A negatively charged aspartate sat amid the largely hydrophobic binding site on the target, a protease complex subunit of the PrcB family from an unclassified Mangrovimonas. The binder was a 92-residue helical minibinder. All structures and changes in binding described here were computed, and none was measured.

Target sequence: MRTHALIILVSIILLGCEPIDNQPDMIEIEPTLIAKDNLYGAGAEGLVEQKMIITEERAWKILLAQMNSVNNVSDNFSETDIDFSQYQVIAIFSEVLPNGGSSLDFNMTANVENIIFRINTLGSDGIATTVMTQPFLIVKIPISNLPIVFQ

Starting binder sequence: SARARIAELKAELERLQAEFEAVAARGDSDEPFEERFEILKRIIRAVEKLIITMSLYGIDNEEVKEFKKMLRELYEEYRAAKRERARRRRRQ

That aspartate, target D25, lay in a loop beside I27 and I29. Binder helix 2 ran along this loop and the neighboring target residues A110, N111 and V112. Binder E48 hydrogen-bonded to the D25 backbone, although the two side chains carried the same charge, while I51, I52 and L56 made hydrophobic contacts. At one end of the interface, binder K41, I44 and Y78 gathered around target I20. At the other, binder S55 and G58 hydrogen-bonded through their backbones to target N145.

In step 1, R45Q/I52M in helix 2 was predicted to be very harmful to binding and was dropped. Binder R45 had only grazed the target's loop around D25, whereas I52 had lain against I27, A110, N111 and V112. The variant had no reliable placement on the target. Methionine, longer and more flexible than isoleucine, may have fitted that patch poorly, although the mutations were not separated.

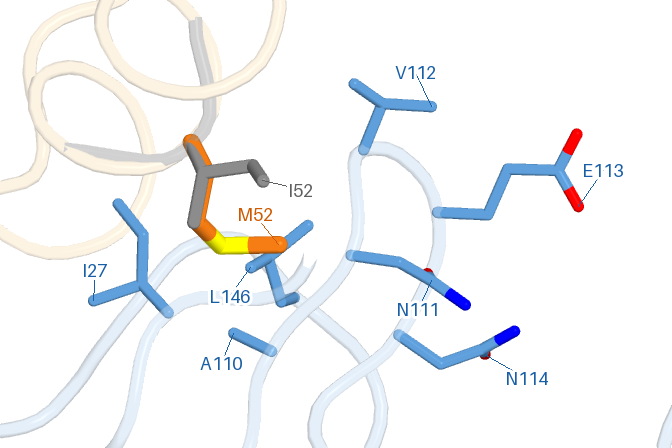
I52M overlaid on the earlier pose near target I27, A110, N111 and V112, with the old side chain gray, the new one orange and target residues blue. These views use one predicted model apiece and draw its polar contacts as dashes; the text follows the consensus of the predictions, so the two can differ.

After R45K/L56I/L71I in step 2, modelled binding fell far below that of the starting design, which was retained. No convincing complex emerged. Binder R45 and, in helix 3, L71 had been marginal contacts, but L56 in helix 2 had nestled among target I29, A110, I115 and L146. Moving its branch point closer to the backbone could have spoiled that fit, though any of the three mutations might have contributed.

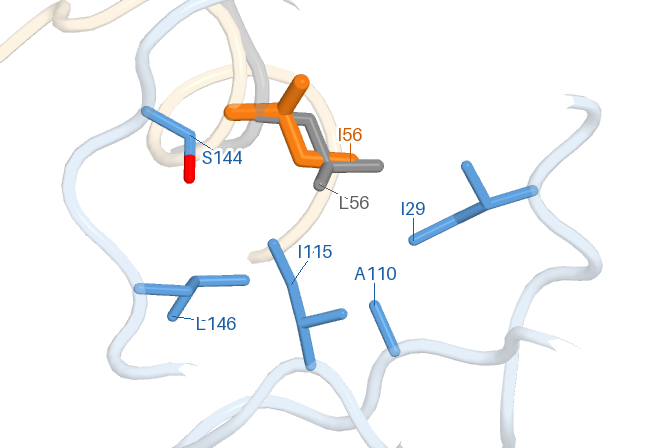
L56I overlaid on the earlier pose near target I29, A110, I115 and L146.

The I52Q/S55Q variant of step 3 was expected to bind much worse and was discarded. Its position on the target was unresolved. Glutamine put a polar amide in place of the hydrophobic I52 and, one helical turn later, a longer side chain where S55 had sat against target L146. Either could have disrupted the close approach of helix 2.

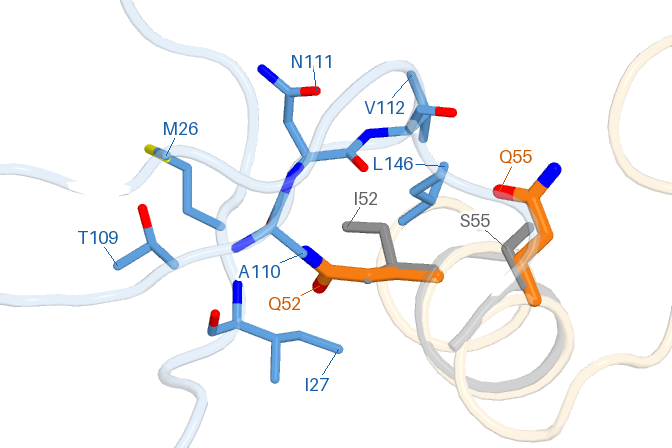
I52Q/S55Q overlaid on the earlier pose near target I27, A110, V112 and L146.

In step 4, the affinity of R45E/E48G was estimated to be far lower than that of the starting design, and the pair was rejected. No dependable binding mode was found. Glutamate at binder position 45 added a negative charge near target D25. Glycine at 48 removed a side chain that had touched D25 and V112, and it may also have destabilized helix 2.

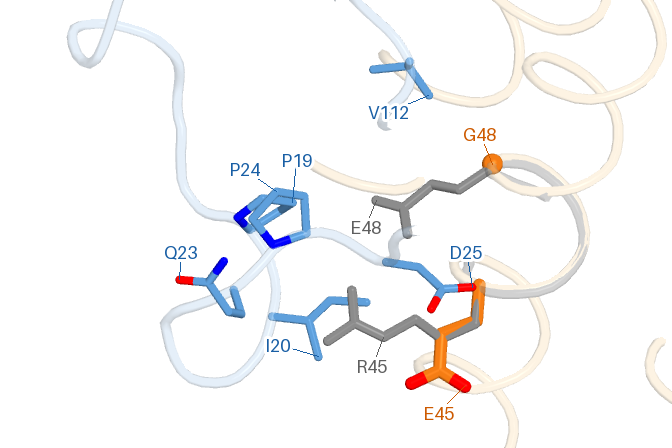
R45E/E48G overlaid on the earlier pose near target I20, P24, D25 and V112.

In step 5, G58R, in the loop after helix 2, was predicted to make a better binder and became the best design so far. Glycine had offered only a backbone hydrogen bond to target N145. Arginine lay along I143, S144 and N145 and hydrogen-bonded to the I143 backbone. Its long side chain, tipped with hydrogen-bond donors, apparently suited this target loop.

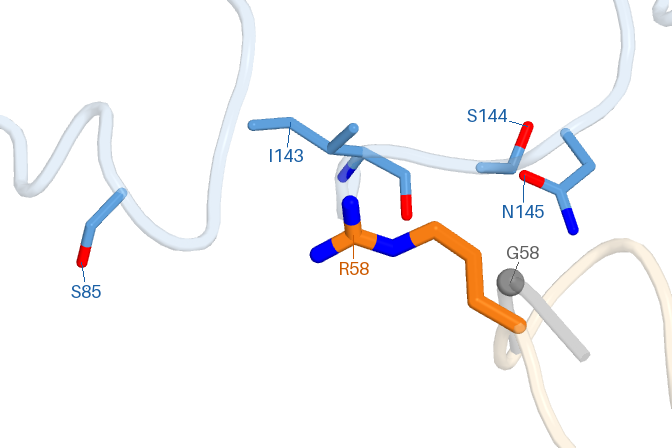
G58R with target S85, I143, S144 and N145.

In step 6, I6V/N61P was beneficial to computed binding, and both mutations were carried forward. Binder position 6 in helix 1 made no lasting target contact with either side chain. N61 had hydrogen-bonded to target N145, whereas proline only brushed it, and the binder shifted. These contacts did not explain the gain. Proline may have steadied the start of helix 3, but its effect was not isolated.

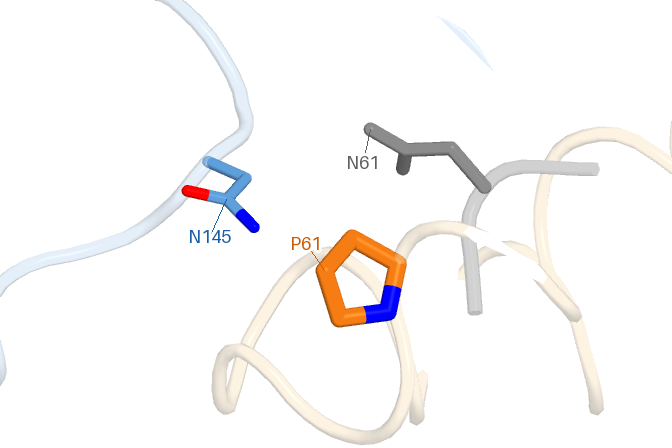
N61P beside target N145.

With R45Q/R88Y in step 7, modelled binding moved neither up nor down, and the pair was not adopted. Binder R45, by then resting on target I20, gave way to a glutamine that lightly touched N22, Q23 and D25 in a shifted pose. Position 88 in helix 3 stayed off the target. This tolerance of R45Q pointed to I52M as the likelier problem in step 1, although the background had changed.

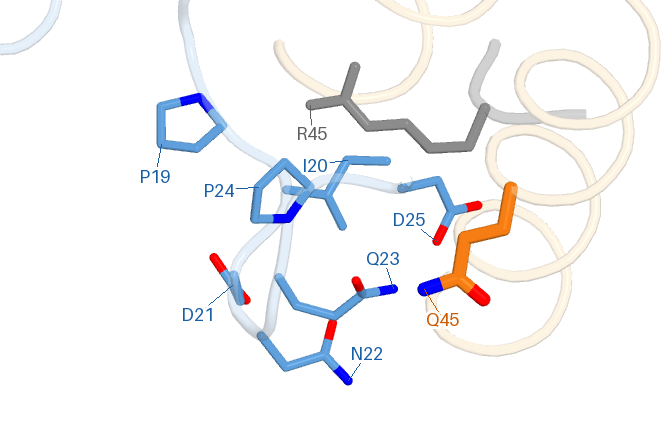
R45Q beside the target loop from P19 to D25.

The R89W variant of step 8 was predicted to bind about as well as the best design so far and was not kept. Near the end of helix 3, neither arginine nor tryptophan engaged the target consistently, so the aromatic ring had no steady partner.

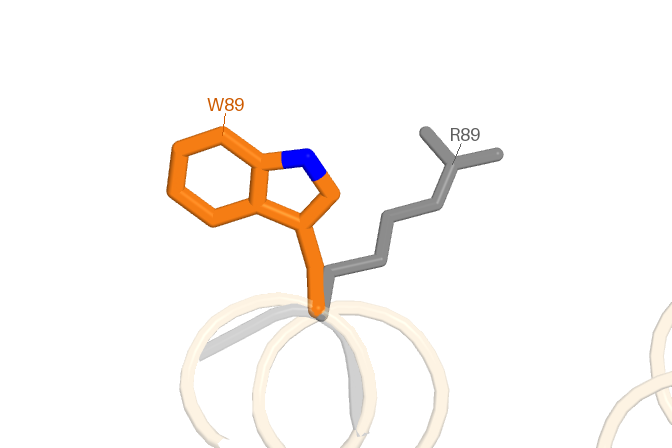
R89W, with the old binder overlaid on the new pose and no target residue close enough to draw.

In step 9, the affinity of R88K/R89N was estimated to be close to that of the best design so far, which stayed in place. The pose moved, but both helix 3 positions remained outside the interface. Losing one positive charge there seemed to matter little.

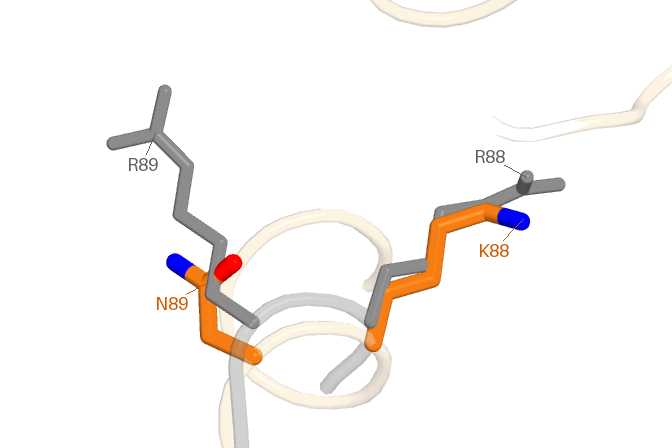
R88K/R89N, with the old binder overlaid on the new pose and no target residue close enough to draw.

In step 10, S1Q/E48H/R58G was predicted to leave a much poorer binder and was discarded. The variant could not be placed with confidence. Binder S1, at the amino terminus, had made no stable contact. R58G undid step 5, removing the arginine that had lain along target I143, S144 and N145. Glycine there had still allowed a defined complex at the start, so the histidine ring may also have fitted badly where E48 had met target P24, D25 and V112.

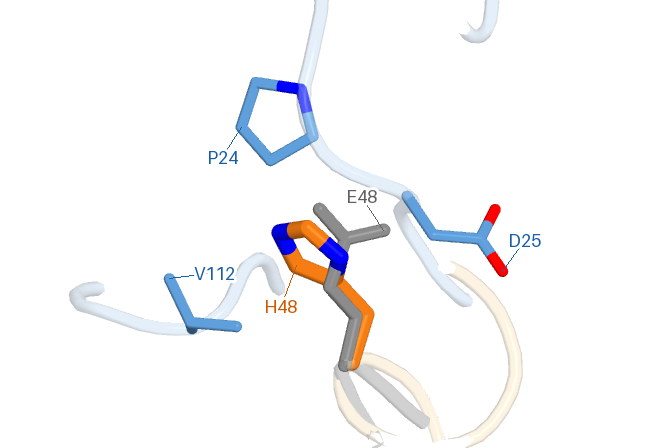
E48H overlaid on the earlier pose near target P24, D25 and V112.

In step 11, R91K was inconsequential for predicted binding and was left out. This exchange near the binder's carboxyl terminus preserved the charge, and neither side chain held a target contact. Elsewhere, binder Y57 came to rest on target P142, with no evident benefit.

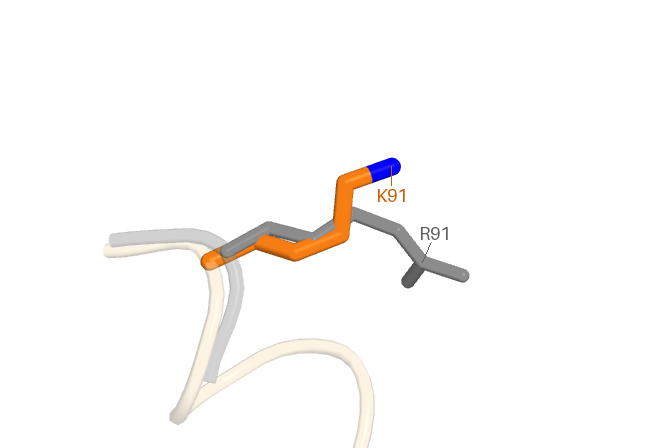
R91K, with the old binder overlaid on the new pose and no target residue close enough to draw.

After R45Q/I52H in step 12, modelled binding dropped sharply, and the variant was rejected. It had no well-defined pose. Because R45Q had been tolerated on the same background in step 7, I52H was the probable cause. A flat, polar ring was presumably a poor substitute for the branched hydrocarbon that had fitted against target I27, A110, N111 and V112.

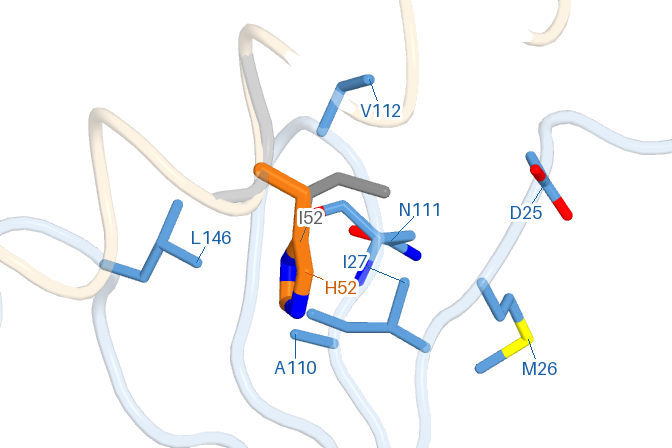
I52H overlaid on the earlier pose near target I27, A110, N111 and V112.

The K41I/R45E/Y78F variant of step 13 was predicted to bind worse and was not retained. In helix 2, binder position 41 lost its light touch on target I20, and E45 traded contact with I20 for a position near the like-charged D25. In helix 3, phenylalanine lacked the hydroxyl of Y78, and the hydrogen bond to target D21 disappeared. The binder shifted, with Y75, R79 and A80 reaching target I20, E18 and L14, respectively, while E48 stopped packing against D25. Charge repulsion and the missing hydrogen bond plausibly outweighed the new contacts.

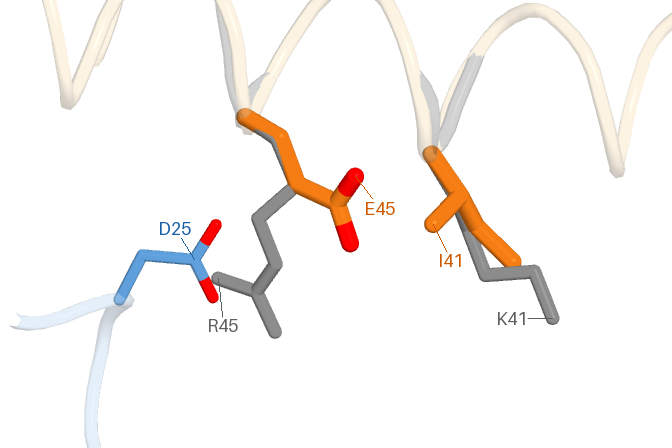
K41I/R45E near target D25, with the old binder overlaid on the new pose.

In step 14, the affinity of E48A/T53I/F67L was estimated to be higher than that of the best design so far, and all three mutations were adopted. Alanine at binder position 48 gave up the hydrogen bond to the target D25 backbone and the contacts with P24 and V112, but still touched D25 without opposing its charge. Unlike the glycine of step 4, alanine also favors a helix. T53 in helix 2 had scarcely reached target I27, whereas isoleucine settled against it. Position 67 in helix 3 stayed clear of the target.

In the adjusted pose, binder I52 also reached target M26 and Y75 met I20, while K49 left D25. Reduced repulsion and added hydrophobic contact were both reasonable explanations, but no single mutation could be credited.

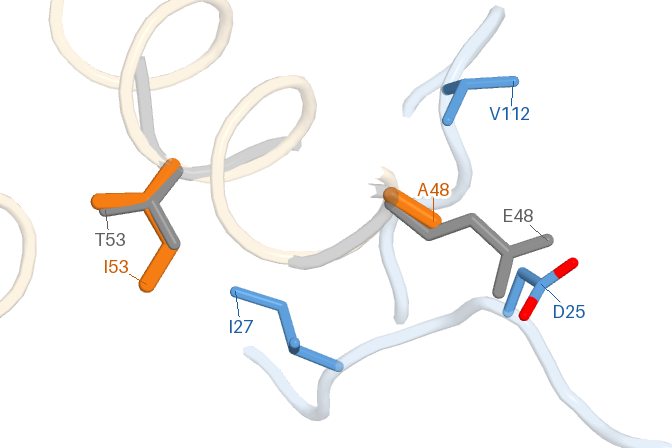
E48A/T53I near target D25, I27 and V112, with the old binder overlaid on the new pose.

In step 15, Y57H was predicted to leave binding essentially unchanged and was not taken forward. The tyrosine, at the end of helix 2, had only skimmed target P142, and histidine made no persistent contact. As the pose shifted, binder L56 gained contact with target A110 but lost its backbone hydrogen bond to S144, and L71 met V112. These small changes may have offset one another.

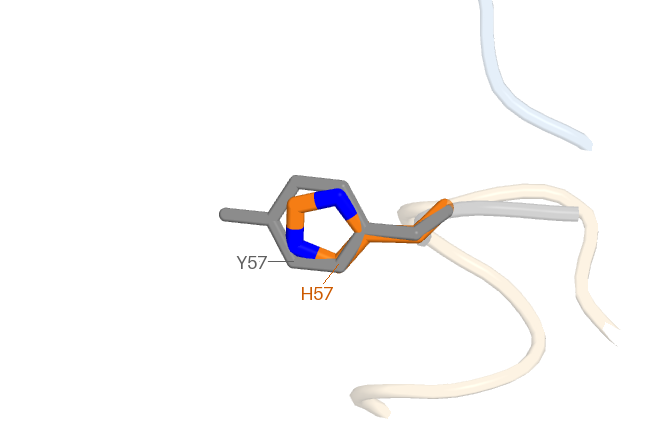
Y57H, with the old binder overlaid on the new pose and no target residue close enough to draw.

In step 16, R72K had no appreciable effect on computed binding and was set aside. Both side chains were positively charged, and neither formed a steady target contact from this position in helix 3.

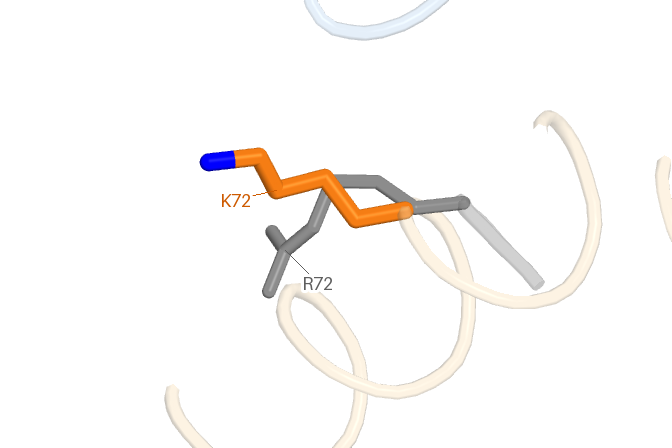
R72K, with no target residue close enough to draw.

With K41F/I52L in step 17, modelled binding fell steeply, and the pair was dropped. No credible complex was obtained. Phenylalanine replaced a binder lysine that had rested on target I20, and leucine replaced the isoleucine lying against M26, I27, A110, N111 and V112. Leucine is just as large and similarly hydrophobic, so the patch may have required isoleucine's particular shape, although the bulky F41 could also have been responsible.

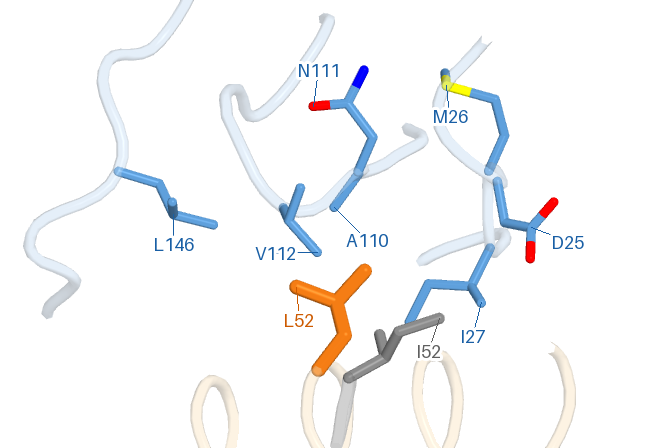
I52L near target M26, I27, A110, N111 and V112.

The best design overall was that of step 14, carrying I6V/E48A/T53I/G58R/N61P/F67L. It was predicted to bind far better than the starting design, with a confidently modelled interface.

Final binder sequence: SARARVAELKAELERLQAEFEAVAARGDSDEPFEERFEILKRIIRAVAKLIIIMSLYRIDPEEVKELKKMLRELYEEYRAAKRERARRRRRQ

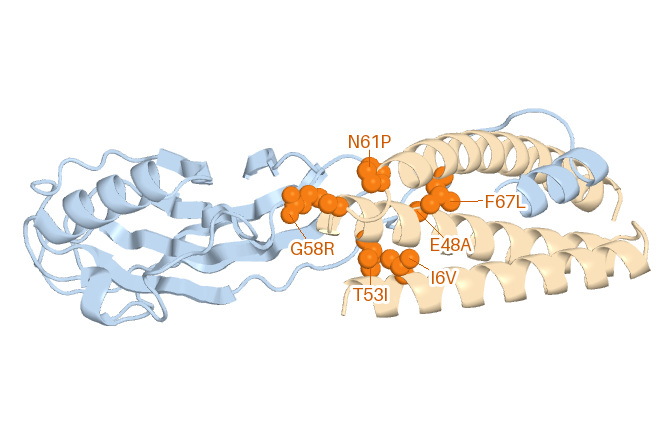
The final complex, with the target pale blue, the binder pale orange and the side chains that differ from the start shown as orange spheres.

Overall, the predictions favored a closely fitted hydrophobic face on binder helix 2. I52 lay at its center, against target M26, I27 and A110 through V112, flanked by I51 on V112, I53 on I27, and L56 on I29, I115 and L146. Every variant that replaced I52 or L56 lost a defined pose, even with an isomeric side chain, although each also carried other mutations. Beside target D25, the favored design had a small, uncharged, helix-forming alanine at position 48. Variants with glycine or histidine there, or glutamate at 45, were predicted to bind worse, again in combination with other changes.

At the target loop from I143 to N145, the predictions favored arginine at binder position 58, the only gain traced to a single mutation, alongside backbone hydrogen bonds from the small S55 and from L56. At the opposite end, binder K41, I44, Y75 and Y78 supplied aliphatic and aromatic surface around target I20, while Y75 hydrogen-bonded to D25 and K82 formed a salt bridge with E18. Substitutions at binder positions 57, 72, 88, 89 and 91 offered no predicted advantage. The modelled preference was thus for preserving the shape of the hydrophobic center, reaching the target's loops with hydrogen-bond donors, and keeping acidic side chains away from D25.